Side-chain swaps in a nanobody designed against a Marinimicrobia PPC domain-containing protein

The starting design was a 126-residue nanobody (VHH) set against the strands of a PPC domain-containing protein from a Marinimicrobia bacterium. The target sequence may represent one domain of that protein. All structures and outcomes here were computed, and each statement about binding rests on a prediction of the interface, not on a measurement.

Target: MNGQLSGIGAIKEIEVGAYDLAQKEYVTKKFDEIWELTSYQGNVLLKDGKPFIHAHITISNHSLDVKGGHLFEAQVGVVGEFILRKINTDGKREFDPAIGLACAAFN

Starting design: QVQLVESGGGSVQAGGSLRLSCAASGNTSSIYKVGWFRQAPGKEREGVAALRIKLRLPYYADSVKGRFTVSLDNAKNTVYLQMNSLKPEDTALYYCAALPYPNALVFRLAEVYNYWGQGTQVTVSA

In silico complex, binder last:
């Protein structure tokens, strides 16, 4: 099933990062404590017949510092409220060697 | 392709310890994350731990945090799950799974993992 995923909440054990195109690798950081999940924007497409979730988030803390990036991992810390909207498309994830990532491909 | 074989399961009394092994073969240099899942009779499969291979960065479900430790022996292409202070509720069939690329929220979501072992039984008696 292909879809759009959005959500808010409070999450912990959060790994986020940004892609370094020159090195073809992510630079990531992990936050163990609870943060507010102020935005989660993602999509679900198939890669090799399996769901592939690609999401970017923003999070904030009690000091209202804001962090964000490409989401690698998180757990619900207090609550998570997510909406999945089915999208009628045949798009899927395919590896793009020029970029070094599994990119969305549409007919 | 990646093949995974779990070992180290068995029976132990509450409070005891076991170490599970997840030996990987095939194209192991492409493995991004290894996850440990378990399924007790009559329950849904749940993620218990994971390791980001390159960074050796571990993740744990709350129910096992502080008791279980995940580690890597890169020379043997083997991920370990050290289970201490075992409880009867840890009784389950334990699986390892591998993911060859980043995927959001993948630690707990079995459906996104590409490769699976056949499982090893852990039984913890009171």

Residues were numbered sequentially along each chain, without an antibody numbering scheme. The binder's CDR3 lay along target residues 51–53 and 71–75. Y101 rested on target K47 and F52, P102 on target F72, and V112 on target P51. N103 and A104 hydrogen-bonded to the backbone around target I53, while L105 lay against target Y40, L71 and A74. F107 made a backbone hydrogen bond to target E73, and R108 a hydrogen bond to target Q75.

The rest of the interface was more polar. In CDR1, Y32 met target F72 and K33 formed a salt bridge with target E73. In CDR2, R52 and K54 paired with target E15 and E25, Y59 hydrogen-bonded to target E15, and L57, P58 and Y59 gathered around target K30. Framework residues Y60, D62 and K65 reached target Q75, K12 and E13, respectively.

A script chose the swaps, all in the binder. Each mutant was built on and compared with the parent, meaning the best design up to that point.

1. R52Y made predicted binding much weaker. In the parent, this CDR2 arginine lay against target E15 and formed a salt bridge with it. The mutant could not be placed reliably, so its contacts were unknown. Tyrosine is neutral, and the loss of a positive partner for the glutamate was a plausible cause. The starting design remained the parent.

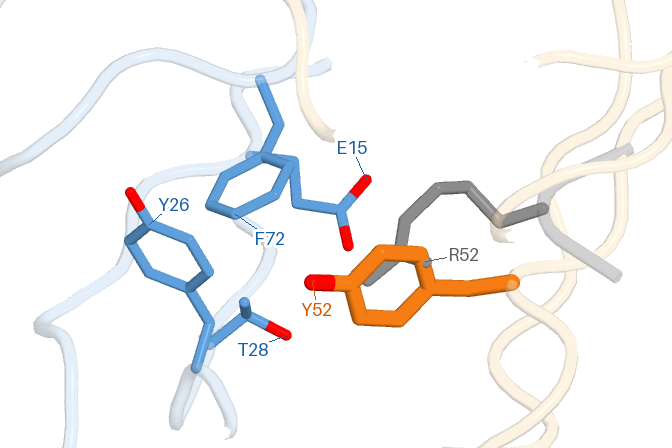
R52Y is shown with target E15, Y26, T28 and F72, with the old side chain in gray, the new one in orange and target residues in blue. Only one of the repeated predictions is pictured each time, with dashes for its possible hydrogen bonds; some don't hold up in repeat predictions, and the text doesn't count them.

2. With L57D, predicted binding was weaker, and the swap was dropped. The CDR2 leucine had rested against target K30, and the aspartate version had no dependable pose. An acid beside a lysine might look attractive, but it removed nonpolar surface and put a negative charge in a loop that also faced target E15. Either effect could have contributed.

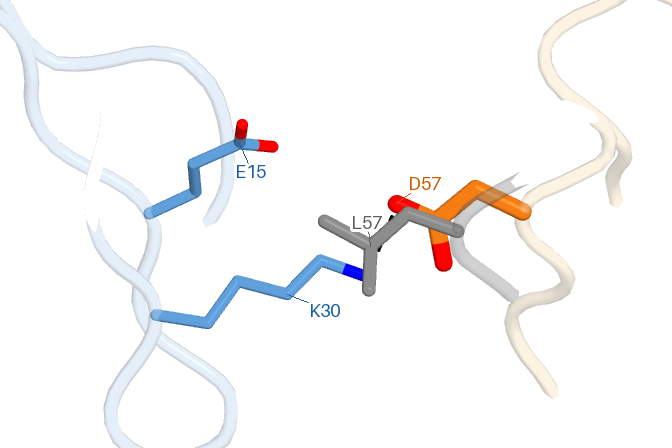
L57D is shown with target E15 and K30.

3. P102E + A104S gave stronger predicted binding and became the parent. In CDR3, E102 kept the proline's contact with target F72 and added contact and a hydrogen bond with target H70. S104 preserved the alanine's backbone pairing with target I53 and its contact with I53 and L71. It also touched target H54 and A55 and hydrogen-bonded to the backbone of I53, A55 and L71. Binder R52 gained contact with target F72. A small hydroxyl is well suited to satisfying backbone groups in a tight space, although the gain could not be divided between the two swaps.

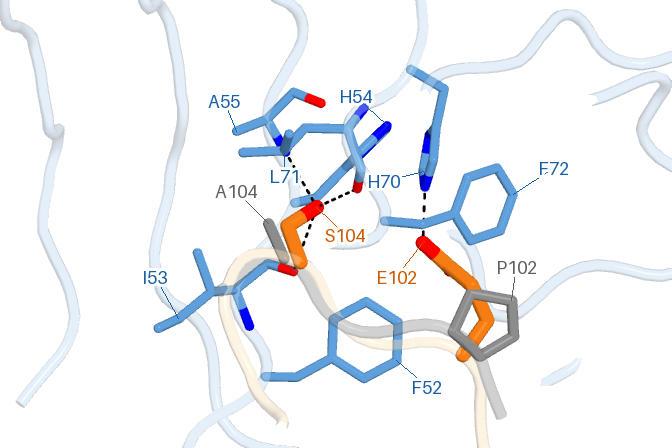
P102E + A104S is shown with target F52, I53, H54, A55, H70, L71 and F72.

4. R108L left predicted binding much weaker and was not kept. The CDR3 arginine had hydrogen-bonded to target Q75, which a leucine side chain cannot do. No trustworthy pose emerged for the mutant. The result suggested that a long, polar side chain mattered here, whether for that bond or for the behavior of the loop itself.

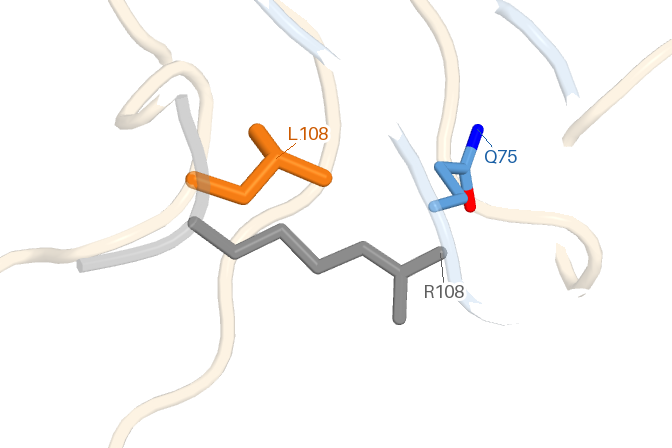
R108L is shown with target Q75, with the mutant laid onto the parent's pose.

5. For L105I + V112F, predicted binding was much stronger, and both CDR3 swaps were carried forward. L105 had contacted target Y40, L71 and A74 and paired with the backbone of target F72, whereas I105 lay against target I53. F112 retained the valine's contact with target P51 and extended to I53. Binder V106 gained contact with target E73 and A74, while P58 lost its backbone hydrogen bond to target K30. The pair may have worked by covering the nonpolar P51–I53 patch more fully, but neither swap was tested alone.

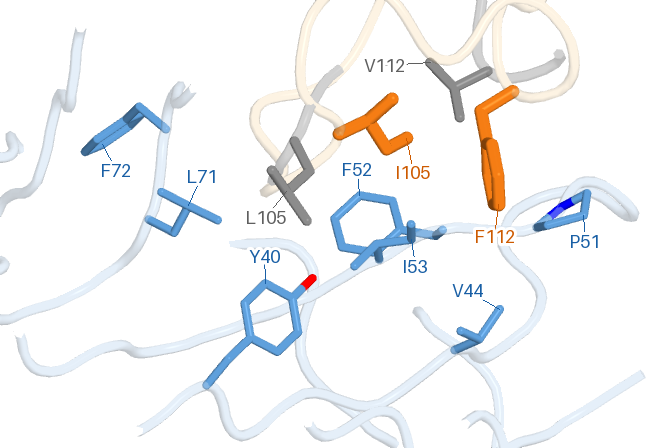
L105I + V112F is shown with target Y40, V44, P51, F52, I53, L71 and F72.

6. E102P + S104A restored two starting residues, and predicted binding became much weaker. In this parent, E102 lay against target Y26 and F72, but the proline only grazed F72. The alanine kept contact with target L71 while losing the serine's other contacts and its hydrogen bonds to the backbone of target I53, A55 and L71. Binder R52 also left target F72 and V106 left target E73 and A74, although Y101 gained contact with target F52. The glutamate and serine were retained, and as a pair they appeared to help seat the whole loop.

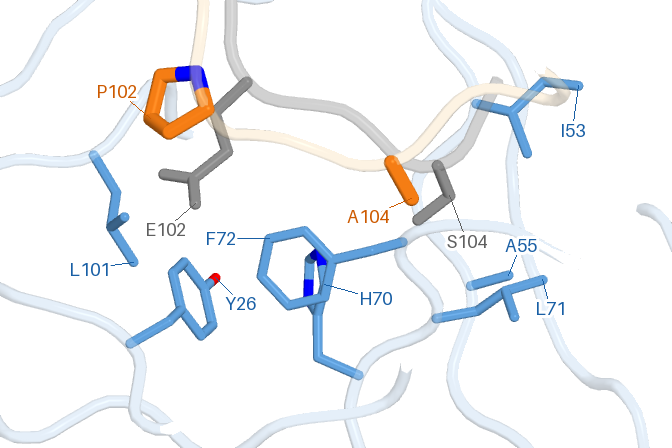
E102P + S104A is shown with target Y26, I53, A55, H70, L71, F72 and L101.

7. Y59R + N103D produced much weaker predicted binding and was discarded. Y59 in CDR2 had hydrogen-bonded to target E15 and lain against target K30 and E73, while N103 in CDR3 had touched target F52. The mutant's placement was too uncertain to interpret. Replacing a ring with a flexible cation near a lysine could have been costly, as could putting an acid beside a phenylalanine, but the two effects were not separable.

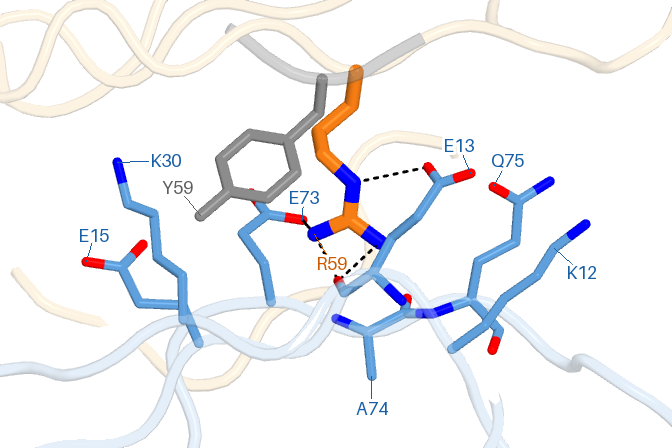
Y59R, from Y59R + N103D, is shown with target K12, E13, E15, K30, E73, A74 and Q75.

8. After R52G, predicted binding was much weaker, so the arginine stayed. Glycine removed the side chain that had formed a salt bridge with target E15 and leaned on target F72, and no reliable pose remained. Since a large neutral ring had also fared poorly here, the arginine's charge and reach seemed to matter more than bulk.

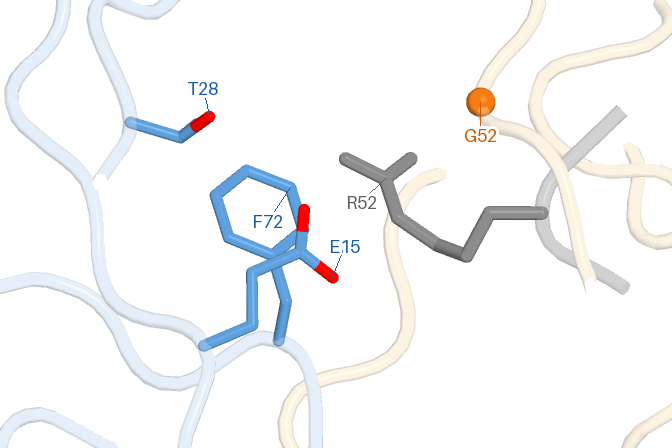
R52G is shown with target E15, T28 and F72.

9. I105M + F112V weakened predicted binding, and the parent was unchanged. M105 still contacted target I53, as the isoleucine had. V112, however, only brushed target K50 and P51, where the phenylalanine had covered P51 and I53. Binder V106 lost contact with target E73 and A74, and Y101 gained contact with target F52. The contacts pointed toward the missing ring as a cause, although the more flexible methionine may have shared in the loss.

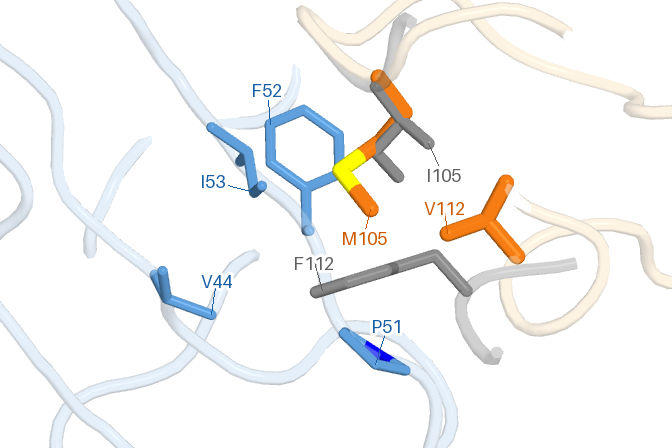
I105M + F112V is shown with target V44, P51, F52 and I53.

10. N103S strengthened predicted binding, and this mutant became the parent. The serine touched target F52 just as the asparagine had, and the only change elsewhere was that binder V106 lost contact with target A74. The contacts did not explain the gain. A smaller polar side chain may simply have fitted this part of CDR3 more easily.

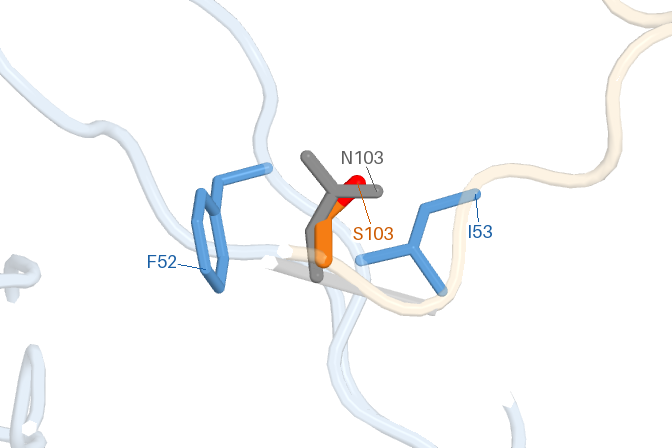
N103S is shown with target F52 and I53.

11. With S103F + V106F, predicted binding was much weaker, and neither swap was kept. S103 had sat against target F52 and V106 against target E73. The mutant had no credible pose from which to read new contacts. Two large rings in a closely fitted stretch of CDR3 could have crowded the interface or reshaped the loop, and either might have been enough.

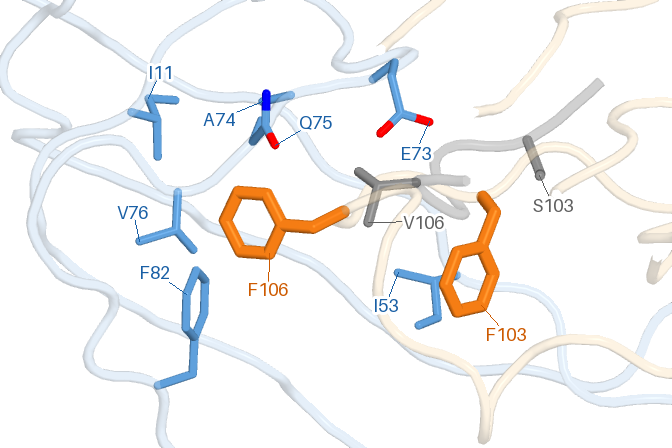
S103F + V106F is shown with target I11, I53, E73, A74, Q75, V76 and F82.

12. I105A + V106D gave weaker predicted binding and was set aside. The isoleucine had rested on target I53, whereas the alanine made only glancing contact with target I53, F72 and E73. D106 put a negative charge close to target E73, where the valine had offered a neutral surface. Binder F107 and R108 both lost their hold on target Q75. Y101 and F112 gained contact with target F52, and S103 a hydrogen bond to the backbone of target I53, but these apparently did not offset the lost packing and likely repulsion.

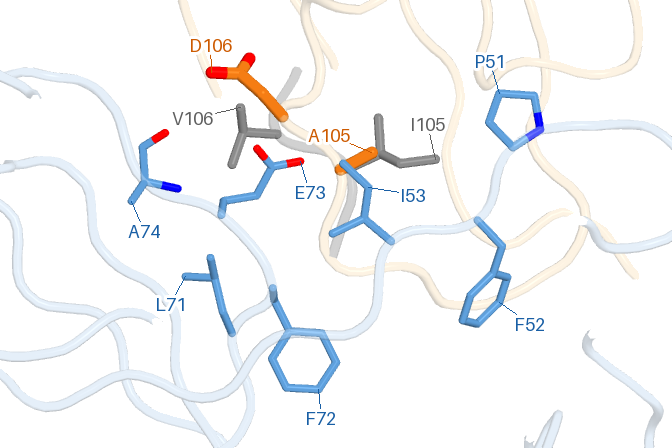
I105A + V106D is shown with target P51, F52, I53, L71, F72, E73 and A74.

13. Predicted binding was much weaker for R52G + Y59F, which was not carried forward. Both CDR2 residues had engaged target E15, the arginine through a salt bridge and the tyrosine through a hydrogen bond. R52 had also touched target F72, and Y59 target E13, K30 and E73. The mutant could not be positioned with confidence. Because R52G alone had already caused a large loss, this result said little about the tyrosine hydroxyl.

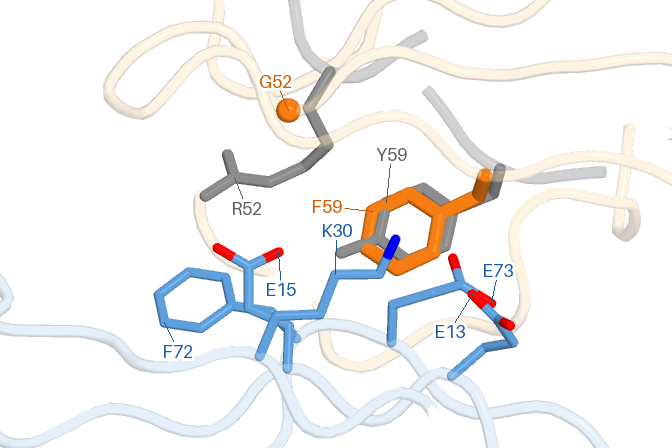
R52G + Y59F is shown with target E13, E15, K30, F72 and E73.

14. S103T + F112Q made predicted binding much weaker and was dropped. T103 kept the serine's contact with target F52 and added a hydrogen bond to the backbone of target I53. Q112 only skimmed target K50, P51 and I53, leaving the phenylalanine's patch poorly covered. Binder E102 lost its hydrogen bond to target H70 and V106 its contact with target E73, while P58 regained its backbone bond to target K30. As in mutant 9, removal of the ring accompanied a loss, although the threonine could not be ruled out.

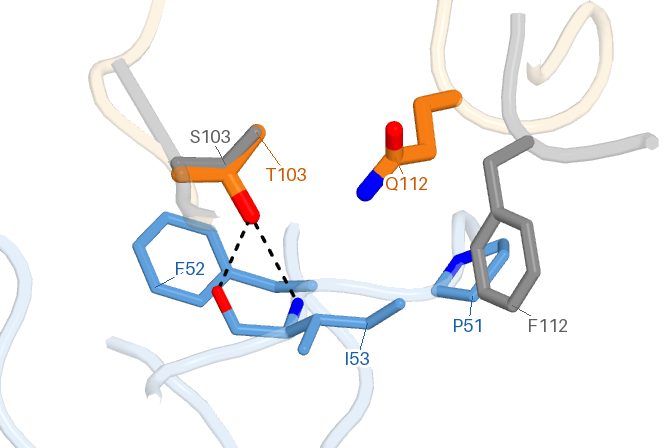
S103T + F112Q is shown with target P51, F52 and I53.

15. Y32H + I105V led to weaker predicted binding, leaving the parent in place. In CDR1, H32 made fuller contact with target F72 than the tyrosine, which by then only grazed it. V105 still met target I53, though with one carbon fewer than isoleucine. Binder K33 gained a hydrogen bond to the backbone of target F72 and R52 gained packing against target E15, but E102 lost its bond to target H70. These mixed changes did not clearly account for the outcome.

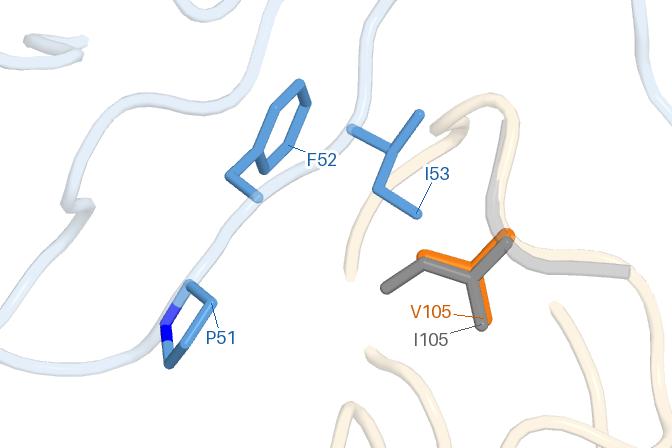
I105V, from Y32H + I105V, is shown with target P51, F52 and I53.

16. R52Y, now made in a later parent, again gave much weaker predicted binding and was not kept. This time the contacts could be read. The tyrosine lay against target F72 and E73 and hydrogen-bonded to E73 and the F72 backbone, but the salt bridge with target E15 was gone. Binder K54 and L57 gained contact with target E25 and T28, and E102 bonded to target H70 through its backbone in place of its earlier bond. Y59 lost contact with target K30, and Y60 its backbone bond to target Q75. The new neutral contacts apparently could not replace the charge pair.

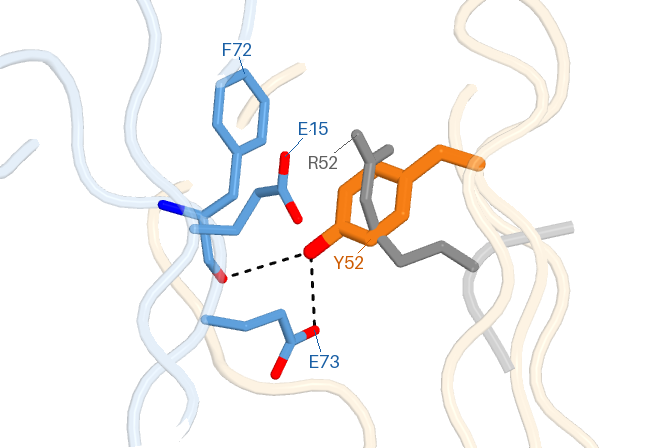
R52Y is shown with target E15, F72 and E73.

17. With S104G + N114D, predicted binding became much weaker, and both CDR3 swaps were discarded. S104 had nestled among target I53, H54, A55 and L71, hydrogen-bonding to the backbone there, whereas N114 had been only marginally in contact with target K50. No dependable pose was obtained. Glycine removes the hydroxyl and loosens the backbone, which made it the likelier cause, but the added charge was not tested separately.

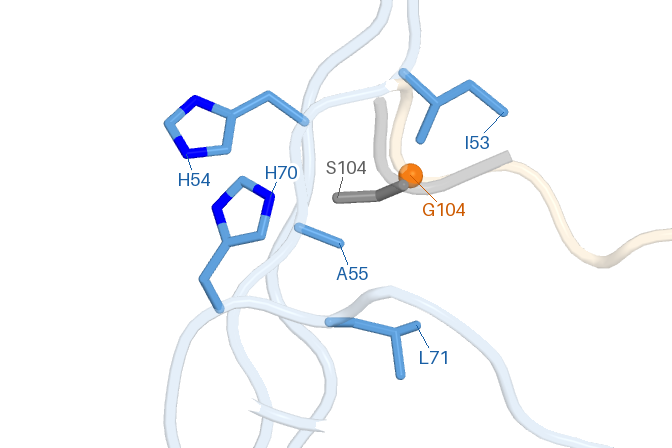
S104G, from S104G + N114D, is shown with target I53, H54, A55, H70 and L71.

18. L57I + P58D resulted in weaker predicted binding and was not adopted. In this parent, L57 rested on target E15, while the isoleucine only brushed target E15 and K30. D58 made a backbone hydrogen bond to target K30, which the proline had scarcely touched. That bond may have been outweighed by poorer packing at position 57 or by the loss of the proline's rigidity in CDR2.

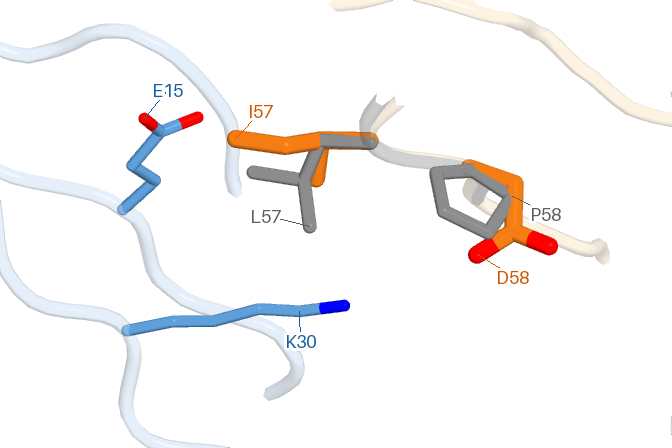
L57I + P58D is shown with target E15 and K30.

The best design overall was mutant 10, which carried P102E + N103S + A104S + L105I + V112F, all in CDR3. Its predicted binding was much stronger than that of the starting design, and its interface was modelled with confidence.

Final design: QVQLVESGGGSVQAGGSLRLSCAASGNTSSIYKVGWFRQAPGKEREGVAALRIKLRLPYYADSVKGRFTVSLDNAKNTVYLQMNSLKPEDTALYYCAALPYESSIVFRLAEFYNYWGQGTQVTVSA

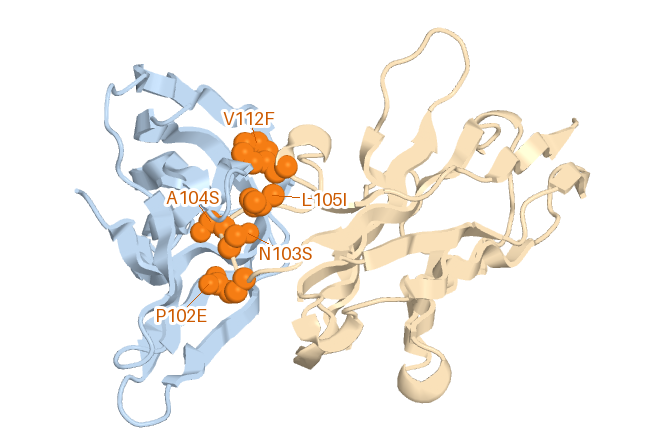
The whole final complex is shown with the target in pale blue, the binder in pale orange and the side chains that differ from the start as orange spheres.

Taken together, the predictions favored a binder with charged, hydrogen-bonding side chains at both ends of a closely fitted CDR3 segment and in CDR2. Single swaps gave the clearest evidence. They favored arginine at binder position 52, facing target E15, arginine at 108, facing target Q75, serine over asparagine at 103, beside target F52, and leucine over aspartate at 57. Paired swaps supported glutamate at 102, near target H70 and F72, together with serine at 104, whose small polar side chain suited the backbone around target I53, A55 and L71. They also supported isoleucine at 105 and phenylalanine at 112 as nonpolar cover for target I53 and P51. Binder Y59 and V106 were changed only alongside other residues, and the salt bridges made by K33, D62 and K65 persisted but were never tested.

The predictions disfavored removing either arginine, replacing the ring at 112 with a small or polar residue, and stripping the hydroxyl from 104. Mutants that shortened 105, put rings at 103 and 106, or placed an acid next to target E73 also had weaker predicted binding, though each involved two swaps. New hydrogen bonds alone were a poor guide, since several mutants gained them while giving up a charge pair or nonpolar cover and were predicted to bind more weakly.